A helical minibinder against a Chloroflexota transcriptional repressor

The starting design was a 93-residue minibinder that rested three of its four helices against a transcriptional repressor from a Chloroflexota bacterium. Every structure and every effect on binding described here came from computation, with nothing measured at the bench.

Target, possibly a single domain of the protein: METEKGYQKLDGESRRTAERLLRRLREAGHSSTRPRRAVVQVLACAKSCLSPAEILTRGQAFHPPLGLVTVYRTLDVLSDLRLVRKVHLPNGCHSYALAECPHGHHVICQRCHQVTEFEGCDLDLSAMLQRVRKQTGYEVREHRLELFGVCPRCQQAEAHETDFIRRPSSAGKKDGRSQDS

Starting binder: HLSEEEIERLEDILYQLFETFFKIALVDDEDEENRLNARFAELRNMLSPKEREVADDFMYELVFRKGFEENMEERFDEWFEMLVEAVEEVNQQ

The two are predicted to dock like this:
């Protein structure tokens, strides 16, 4: 979806999101320089959370002179305005996603600490949010979702461990496992 | 093991890198921002991959520290010394 200028083209939804974010920045007194605009454009079209290095690489498609320090500064400002959320990963990785969307839905493996991103689906949460509204009376306006579990690789290791432990022992076989005092 | 001359050269690169980082944090002009970012990338490329990773992490943590912008002038030398120590420690491993 590139233009004749070589810039990455935003779809209509992403474009509206980017303009909304830029408006929020201007209202808070932050100029919309082309480097900062590039960072916002990357975040607006992202399907998952992104590290600063990933934002830099993608942002250079919108504004080739974009630099890493500008990425850091822009993320700091957006975080202060609560327009992005930081993802606190156990391995110390730093990732960011828009605070107003299901981006940044992560499942973290409790065994190996691998982080896997998944696209949020508001339909999966609708029943839960209705229940929260019924129970508390709150009009729910935003949510954040971080999940913890066991990744497929670690599940396979657990299955092998469980199968190994549950393997039937020979009822009549004794291999000298008696313990003396 | 780095020679004394290699250590001095590394510290000079780190000083210019850190100074450029601070200038970008304060810049308000787009053309100057672009020029400073290009200078920053040039200096960063003079570091080894491991040195670069440590420096990146250090400056990232600083940007998000409470009081960063308010304390930049006062704390520059202190933070620079911490950066140098962190990067040189990597070379001793």
């Amino acid at each position: 979806m590139e233009t004749e200028k070589g810039y990455q083209k935003l779809d209509g939804e992403s474009r509206r999101t980017a303009e909304r974010l830029l408006r929020r920045l201007r209202e808070a007194g932050h100029s919309s320089t082309r480097p900062r605009r590039a960072v916002v454009q990357v975040l607006a079209c992202a399907k998952s959370c992104l590290s600063p290095a990933e934002i830099l690489t993608r942002g250079q498609a919108f504004h080739p002179p974009l630099g890493l320090v500008t990425v850091y500064r822009t993320l700091d400002v957006l975080s202060d305005l609560r327009l992005v959320r930081k993802v606190h990963l156990p391995n110390g990785c730093h990732s960011y996603a828009l605070a107003e969307c299901p981006h940044g839905h992560h499942v973290i493996c409790q065994r190996c600490h691998q982080v896997t991103e998944f696209e949020g689906c508001d339909l999966d949460l609708s029943a839960m949010l209705q229940r929260v509204r019924k129970q508390t009376g709150y009009e729910v306006r935003e949510h954040r979702l971080e999940l913890f579990g066991v990744c497929p690789r670690c599940q396979q290791a657990e299955a092998h461990e469980t199968d190994f432990i549950r393997r039937p022992s020979s009822a009549g076989k004794k291999d000298g496992r008696s313990q003396d005092s | 093991h780095l020679s004394e001359e290699e250590i001095e050269r590394l510290e000079d690169i780190l000083y210019q890198l850190f100074e450029t980082f601070f200038k970008i944090a304060l810049v308000d002009d787009e053309d100057e921002e672009n020029r400073l970012n290009a200078r920053f990338a040039e200096l960063r490329n003079m570091l080894s991959p491991k040195e670069r990773e440590v420096a990146d992490d250090f400056m990232y943590e600083l940007v998000f520290r409470k009081g960063f912008e308010e304390n930049m002038e006062e704390r520059f030398d202190e933070w620079f010394e911490m950066l140098v120590e962190a990067v040189e420690e990597v070379n001793q491993q």

On the binder's first helix, Phe21 and Ile24 lay against target Val69, while the backbone nearby hydrogen-bonded to target Arg73. The second helix offered a polar row, Glu30, Glu33, Asn34 and Asn37, to the target surface around Arg34, His63 and Thr70. The third set Tyr60, Val63 and Phe64 against a patch including target Tyr72, Asp76 and Tyr96. Each step altered the template, meaning the best design so far, and only advantageous steps were carried forward.

The first step, N37Q, was predicted to be damaging. Binder Asn37 had sat against target Gly67 and hydrogen-bonded to target Thr70, whereas the variant could not be placed with confidence. Glutamine carries the same amide one carbon farther out, which may be too far for so close an approach.

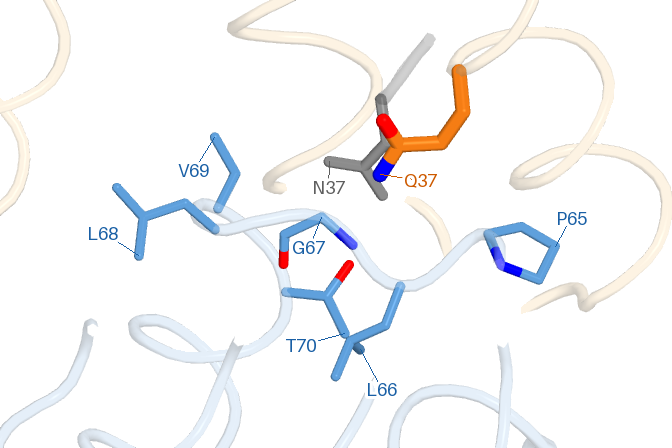
N37Q near target Gly67 and Thr70, with the old side chain in gray, the new one in orange and target residues in blue. In every panel, a dashed line is a polar contact in that particular model; some don't hold up in repeat predictions, and the text doesn't count them.

F64M, on the third helix, was predicted to be advantageous and entered the template. The phenylalanine had touched target Leu75, Asp76 and Tyr96; methionine kept Asp76 and exchanged the other two for Tyr72. A flexible hydrophobic chain may settle into this patch more easily than a rigid ring.

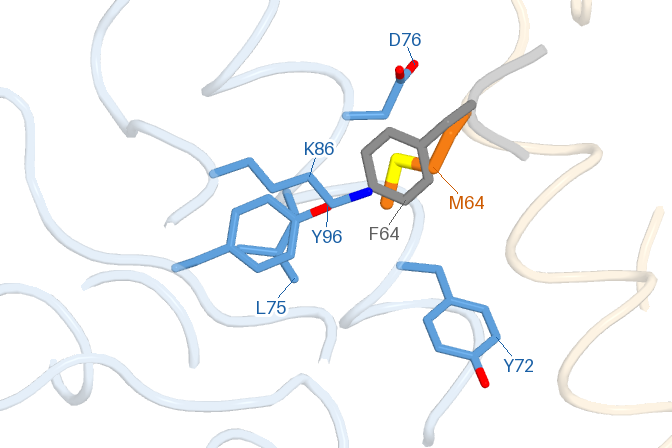
F64M among target Tyr72, Leu75, Asp76 and Tyr96.

Next came V87A, a damaging change by prediction. Binder Val87, on the fourth helix, had no lasting contact with the target, yet the variant's placement became uncertain. The contacts do not explain this, though a smaller side chain might support the binder's fold less well.

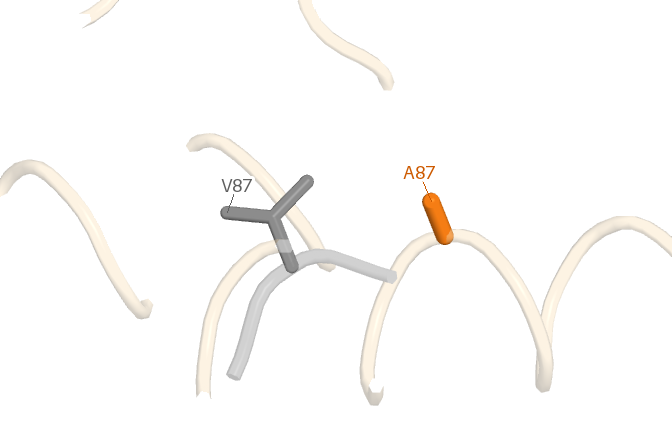
V87A laid onto the template's pose, with no target residue near enough to draw.

Combining E30Q, F40M, M59W and Y60S was predicted to be severely damaging, and no reliable complex emerged. Binder Glu30 had formed a salt bridge with target Arg34, which neutral glutamine cannot do. Binder Tyr60 had lain against target Pro52, Tyr72 and His94 and hydrogen-bonded to Tyr96, a reach that serine lacks. Binder Phe40 had met target Val69, and binder Met59 had only grazed target Tyr72. The lost charge and tyrosine ring are plausible causes, but neither was tested alone.

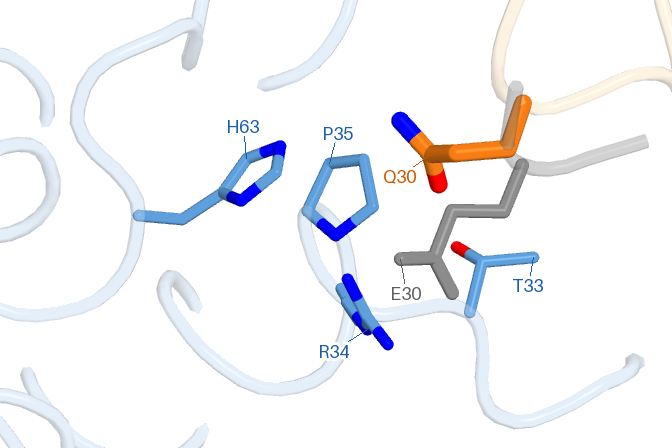
E30Q beside target Thr33, Arg34, Pro35 and His63.

For F21L, the prediction was also severely damaging. The ring of binder Phe21 had covered target Val69, and with leucine the binder had no dependable position. Leucine is hydrophobic too, so the ring's size or flat shape probably mattered.

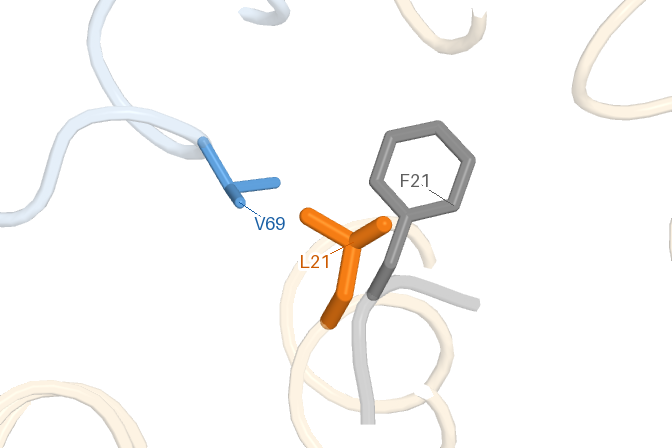
F21L next to target Val69.

E69A, on the fourth helix, was predicted to be damaging. In the template, binder Glu69 formed a salt bridge with target Arg73. Alanine offers no charge to pair with that arginine, which may be why the variant's docking was uncertain.

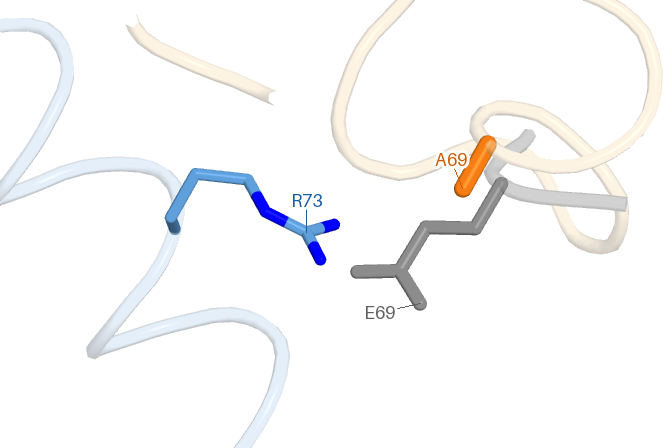
The binder's E69A change with target Arg73.

A25M came out as strongly advantageous in the prediction and was kept. Binder Ala25, on the first helix, had engaged target Arg73 only through a backbone hydrogen bond. Methionine retained that bond and added packing against target Val69 and Arg73, apparently filling space that a methyl group could not reach. Arginine's chain is nonpolar below its charged tip, making it a reasonable neighbor for methionine.

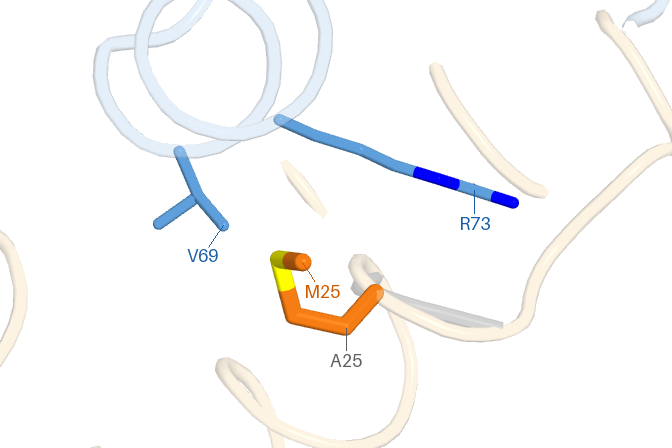
A25M beside target Val69 and Arg73.

N37L was predicted to be severely damaging, leaving no trustworthy model of the complex. Leucine is close to asparagine in size, but its side chain cannot hydrogen-bond to target Thr70. Together with N37Q, this suggested that the position needs both a short reach and a polar tip.

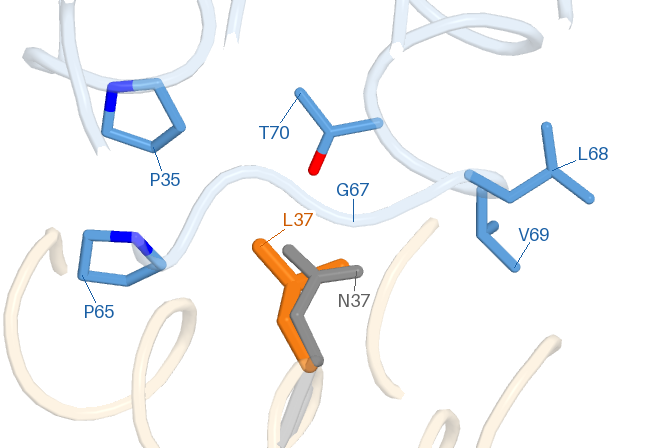
N37L laid onto the template's pose, near target Gly67, Val69 and Thr70.

F21L was then tried on the template containing Met25, and was predicted to be damaging. This time leucine still touched target Val69, but binder Met25 lost that residue, binder Asp56 lost target Leu68, and binder Met64 moved from target Tyr72 to Leu75. Met25 may have cushioned the change, yet the smaller side chain seemed to shift the seating of the whole binder.

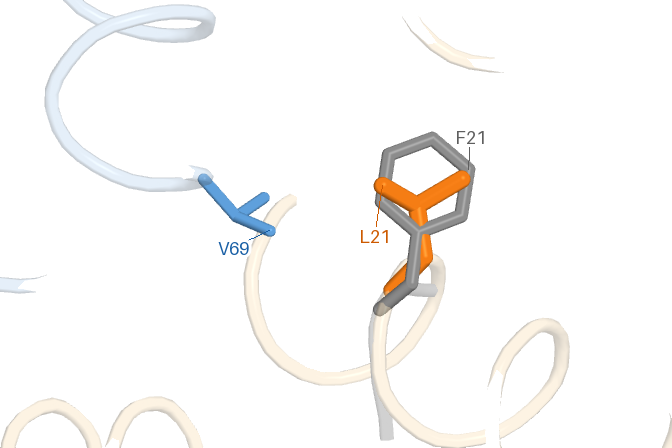
F21L and target Val69.

With N34D, on the second helix, the predicted effect was advantageous, and the template took it up. Aspartate preserved the hydrogen bond to target His63 and the contact with target Pro65, and also packed against His63, although binder Asp56 lost target Leu68. A negative charge of nearly unchanged shape probably suits a site near target His63 and Arg34.

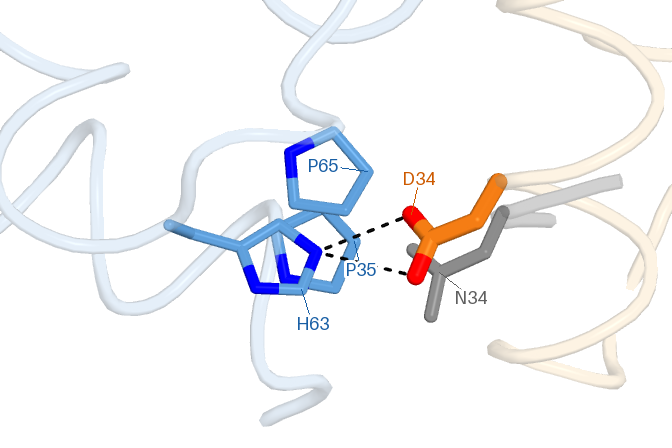
N34D with target Pro35, His63 and Pro65.

E33R, F40W, Y60N and M64R together were predicted to be severely damaging. No convincing arrangement was found, so only the old contacts offer clues. Binder Glu33 had hydrogen-bonded to target Thr70, while binder Phe40, Tyr60 and Met64 had packed around target Val69 and Tyr72. The step enlarged one ring, removed another and added two positive charges facing a surface that already bore arginines. Any of these could have contributed.

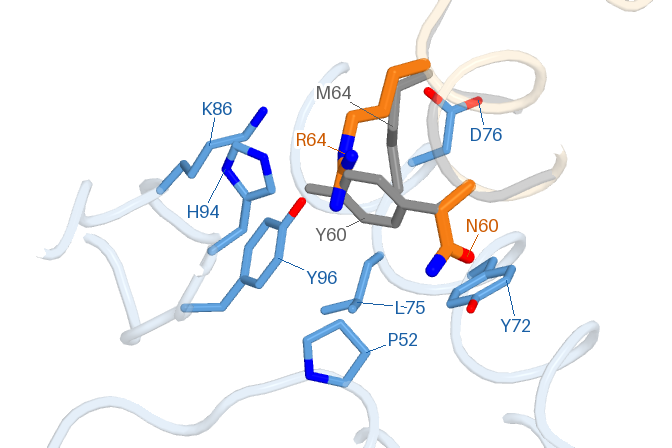
Y60N and M64R laid onto the template's pose, near target Tyr72, Asp76, His94 and Tyr96.

The prediction for M25F was damaging. Phenylalanine still met target Val69 and Arg73, but the backbone hydrogen bond to Arg73 disappeared and binder Met64 lost target Tyr72. A new bond from binder Asn37 to the backbone of target Val69 did not make up the difference. Since methionine outperformed both alanine and phenylalanine, this site seemed to reward length combined with flexibility.

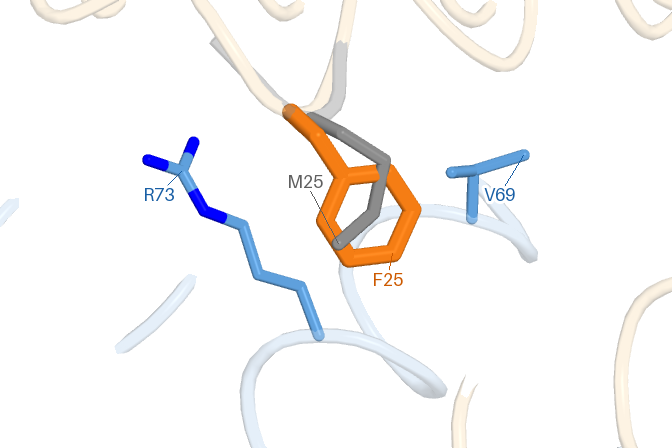
M25F beside target Val69 and Arg73.

E33A was predicted to be damaging as well. Binder Glu33 had rested on target Pro35 and Thr70 and hydrogen-bonded to the latter, whereas alanine made no consistent contact. Binder Asn37 again gained a bond to the backbone of target Val69, but losing the glutamate's contacts apparently counted for more.

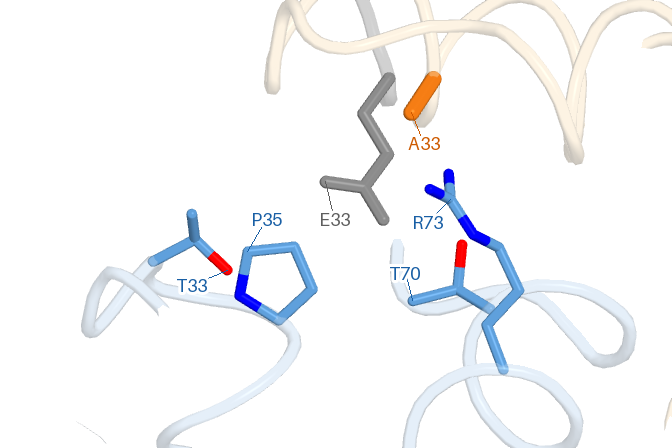
E33A near target Thr33, Pro35, Thr70 and Arg73.

A step joining F21L, I24T, E33R and D34T was predicted to be severely damaging, and the binder's position was left unresolved. The first two changes reduced the hydrophobic surface facing target Val69, and the others removed the carboxylates bonded to target Thr70 and His63. F21L had been unfavorable alone, but the share of each change here is unknown.

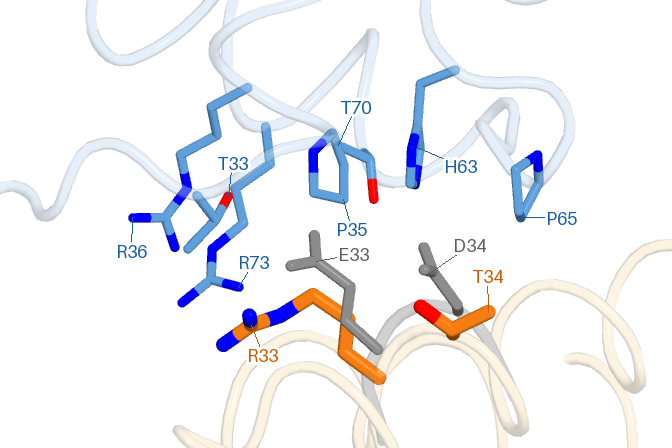
D34T and E33R laid onto the template's pose, near target Pro35, His63, Thr70 and Arg73.

A step joining F40M, A41N, D57E and E74A was predicted to be advantageous, and all four were kept. On the third helix, binder Glu57 packed against and hydrogen-bonded to target His94, where the shorter aspartate had made no stable contact. On the second, Met40 only brushed target Val69, and Asn41 gained faint contacts around target Pro65. Binder position 74, on the fourth helix, had no regular partner on the target before or after. Elsewhere, binder Glu33 and Asp34 gained salt bridges to target Arg73 and Arg34, respectively, and binder Asp56 regained target Leu68. In exchange, binder Met25 lost target Val69, and both it and binder Val27 lost their backbone bonds to target Arg73. The new polar contacts may explain the gain, but no single change can be credited.

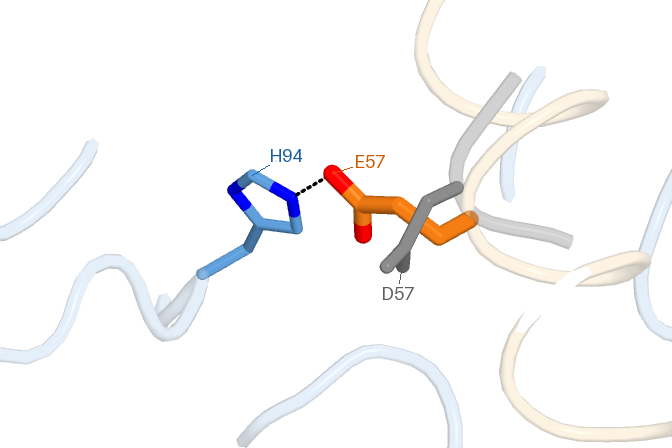
D57E next to target His94.

This was the best design overall, carrying A25M, N34D, F40M, A41N, D57E, F64M and E74A. Its interface was modelled with confidence, and its predicted binding was far better than that of the starting design.

Final binder: HLSEEEIERLEDILYQLFETFFKIMLVDDEDEEDRLNARMNELRNMLSPKEREVADEFMYELVMRKGFEENMEARFDEWFEMLVEAVEEVNQQ

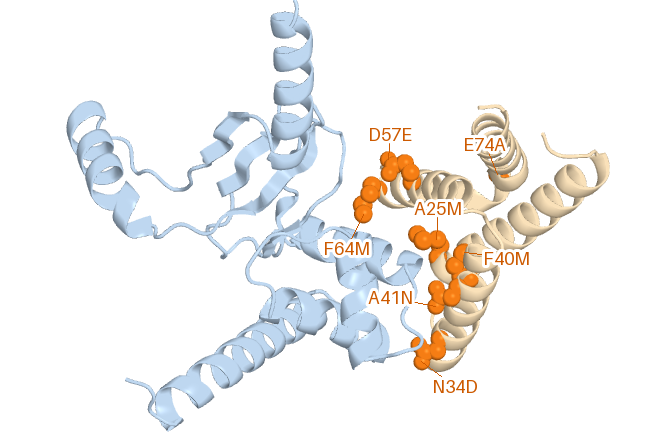
The whole final complex, with the target in pale blue, the binder in pale orange and side chains that differ from the start as orange spheres.

The predictions favor a binder that covers target Val69 and the side of Arg73 with hydrophobic residues: a ring at binder position 21, isoleucine at 24 and flexible methionine at 25. Along the binder's second helix, they favor acidic residues at 30, 31, 33 and 34, facing target Arg34, His63, Thr70 and Arg73, and a short amide at 37. Around target Tyr72, His94 and Tyr96, the preferred third helix carried Glu57, Tyr60, Val63 and Met64, although only the last was tested alone. The predictions argue against lengthening binder Asn37 or making it nonpolar, shrinking Phe21, putting a ring at 25, or trimming binder Glu33, Glu69 or even the non-contacting Val87 to alanine.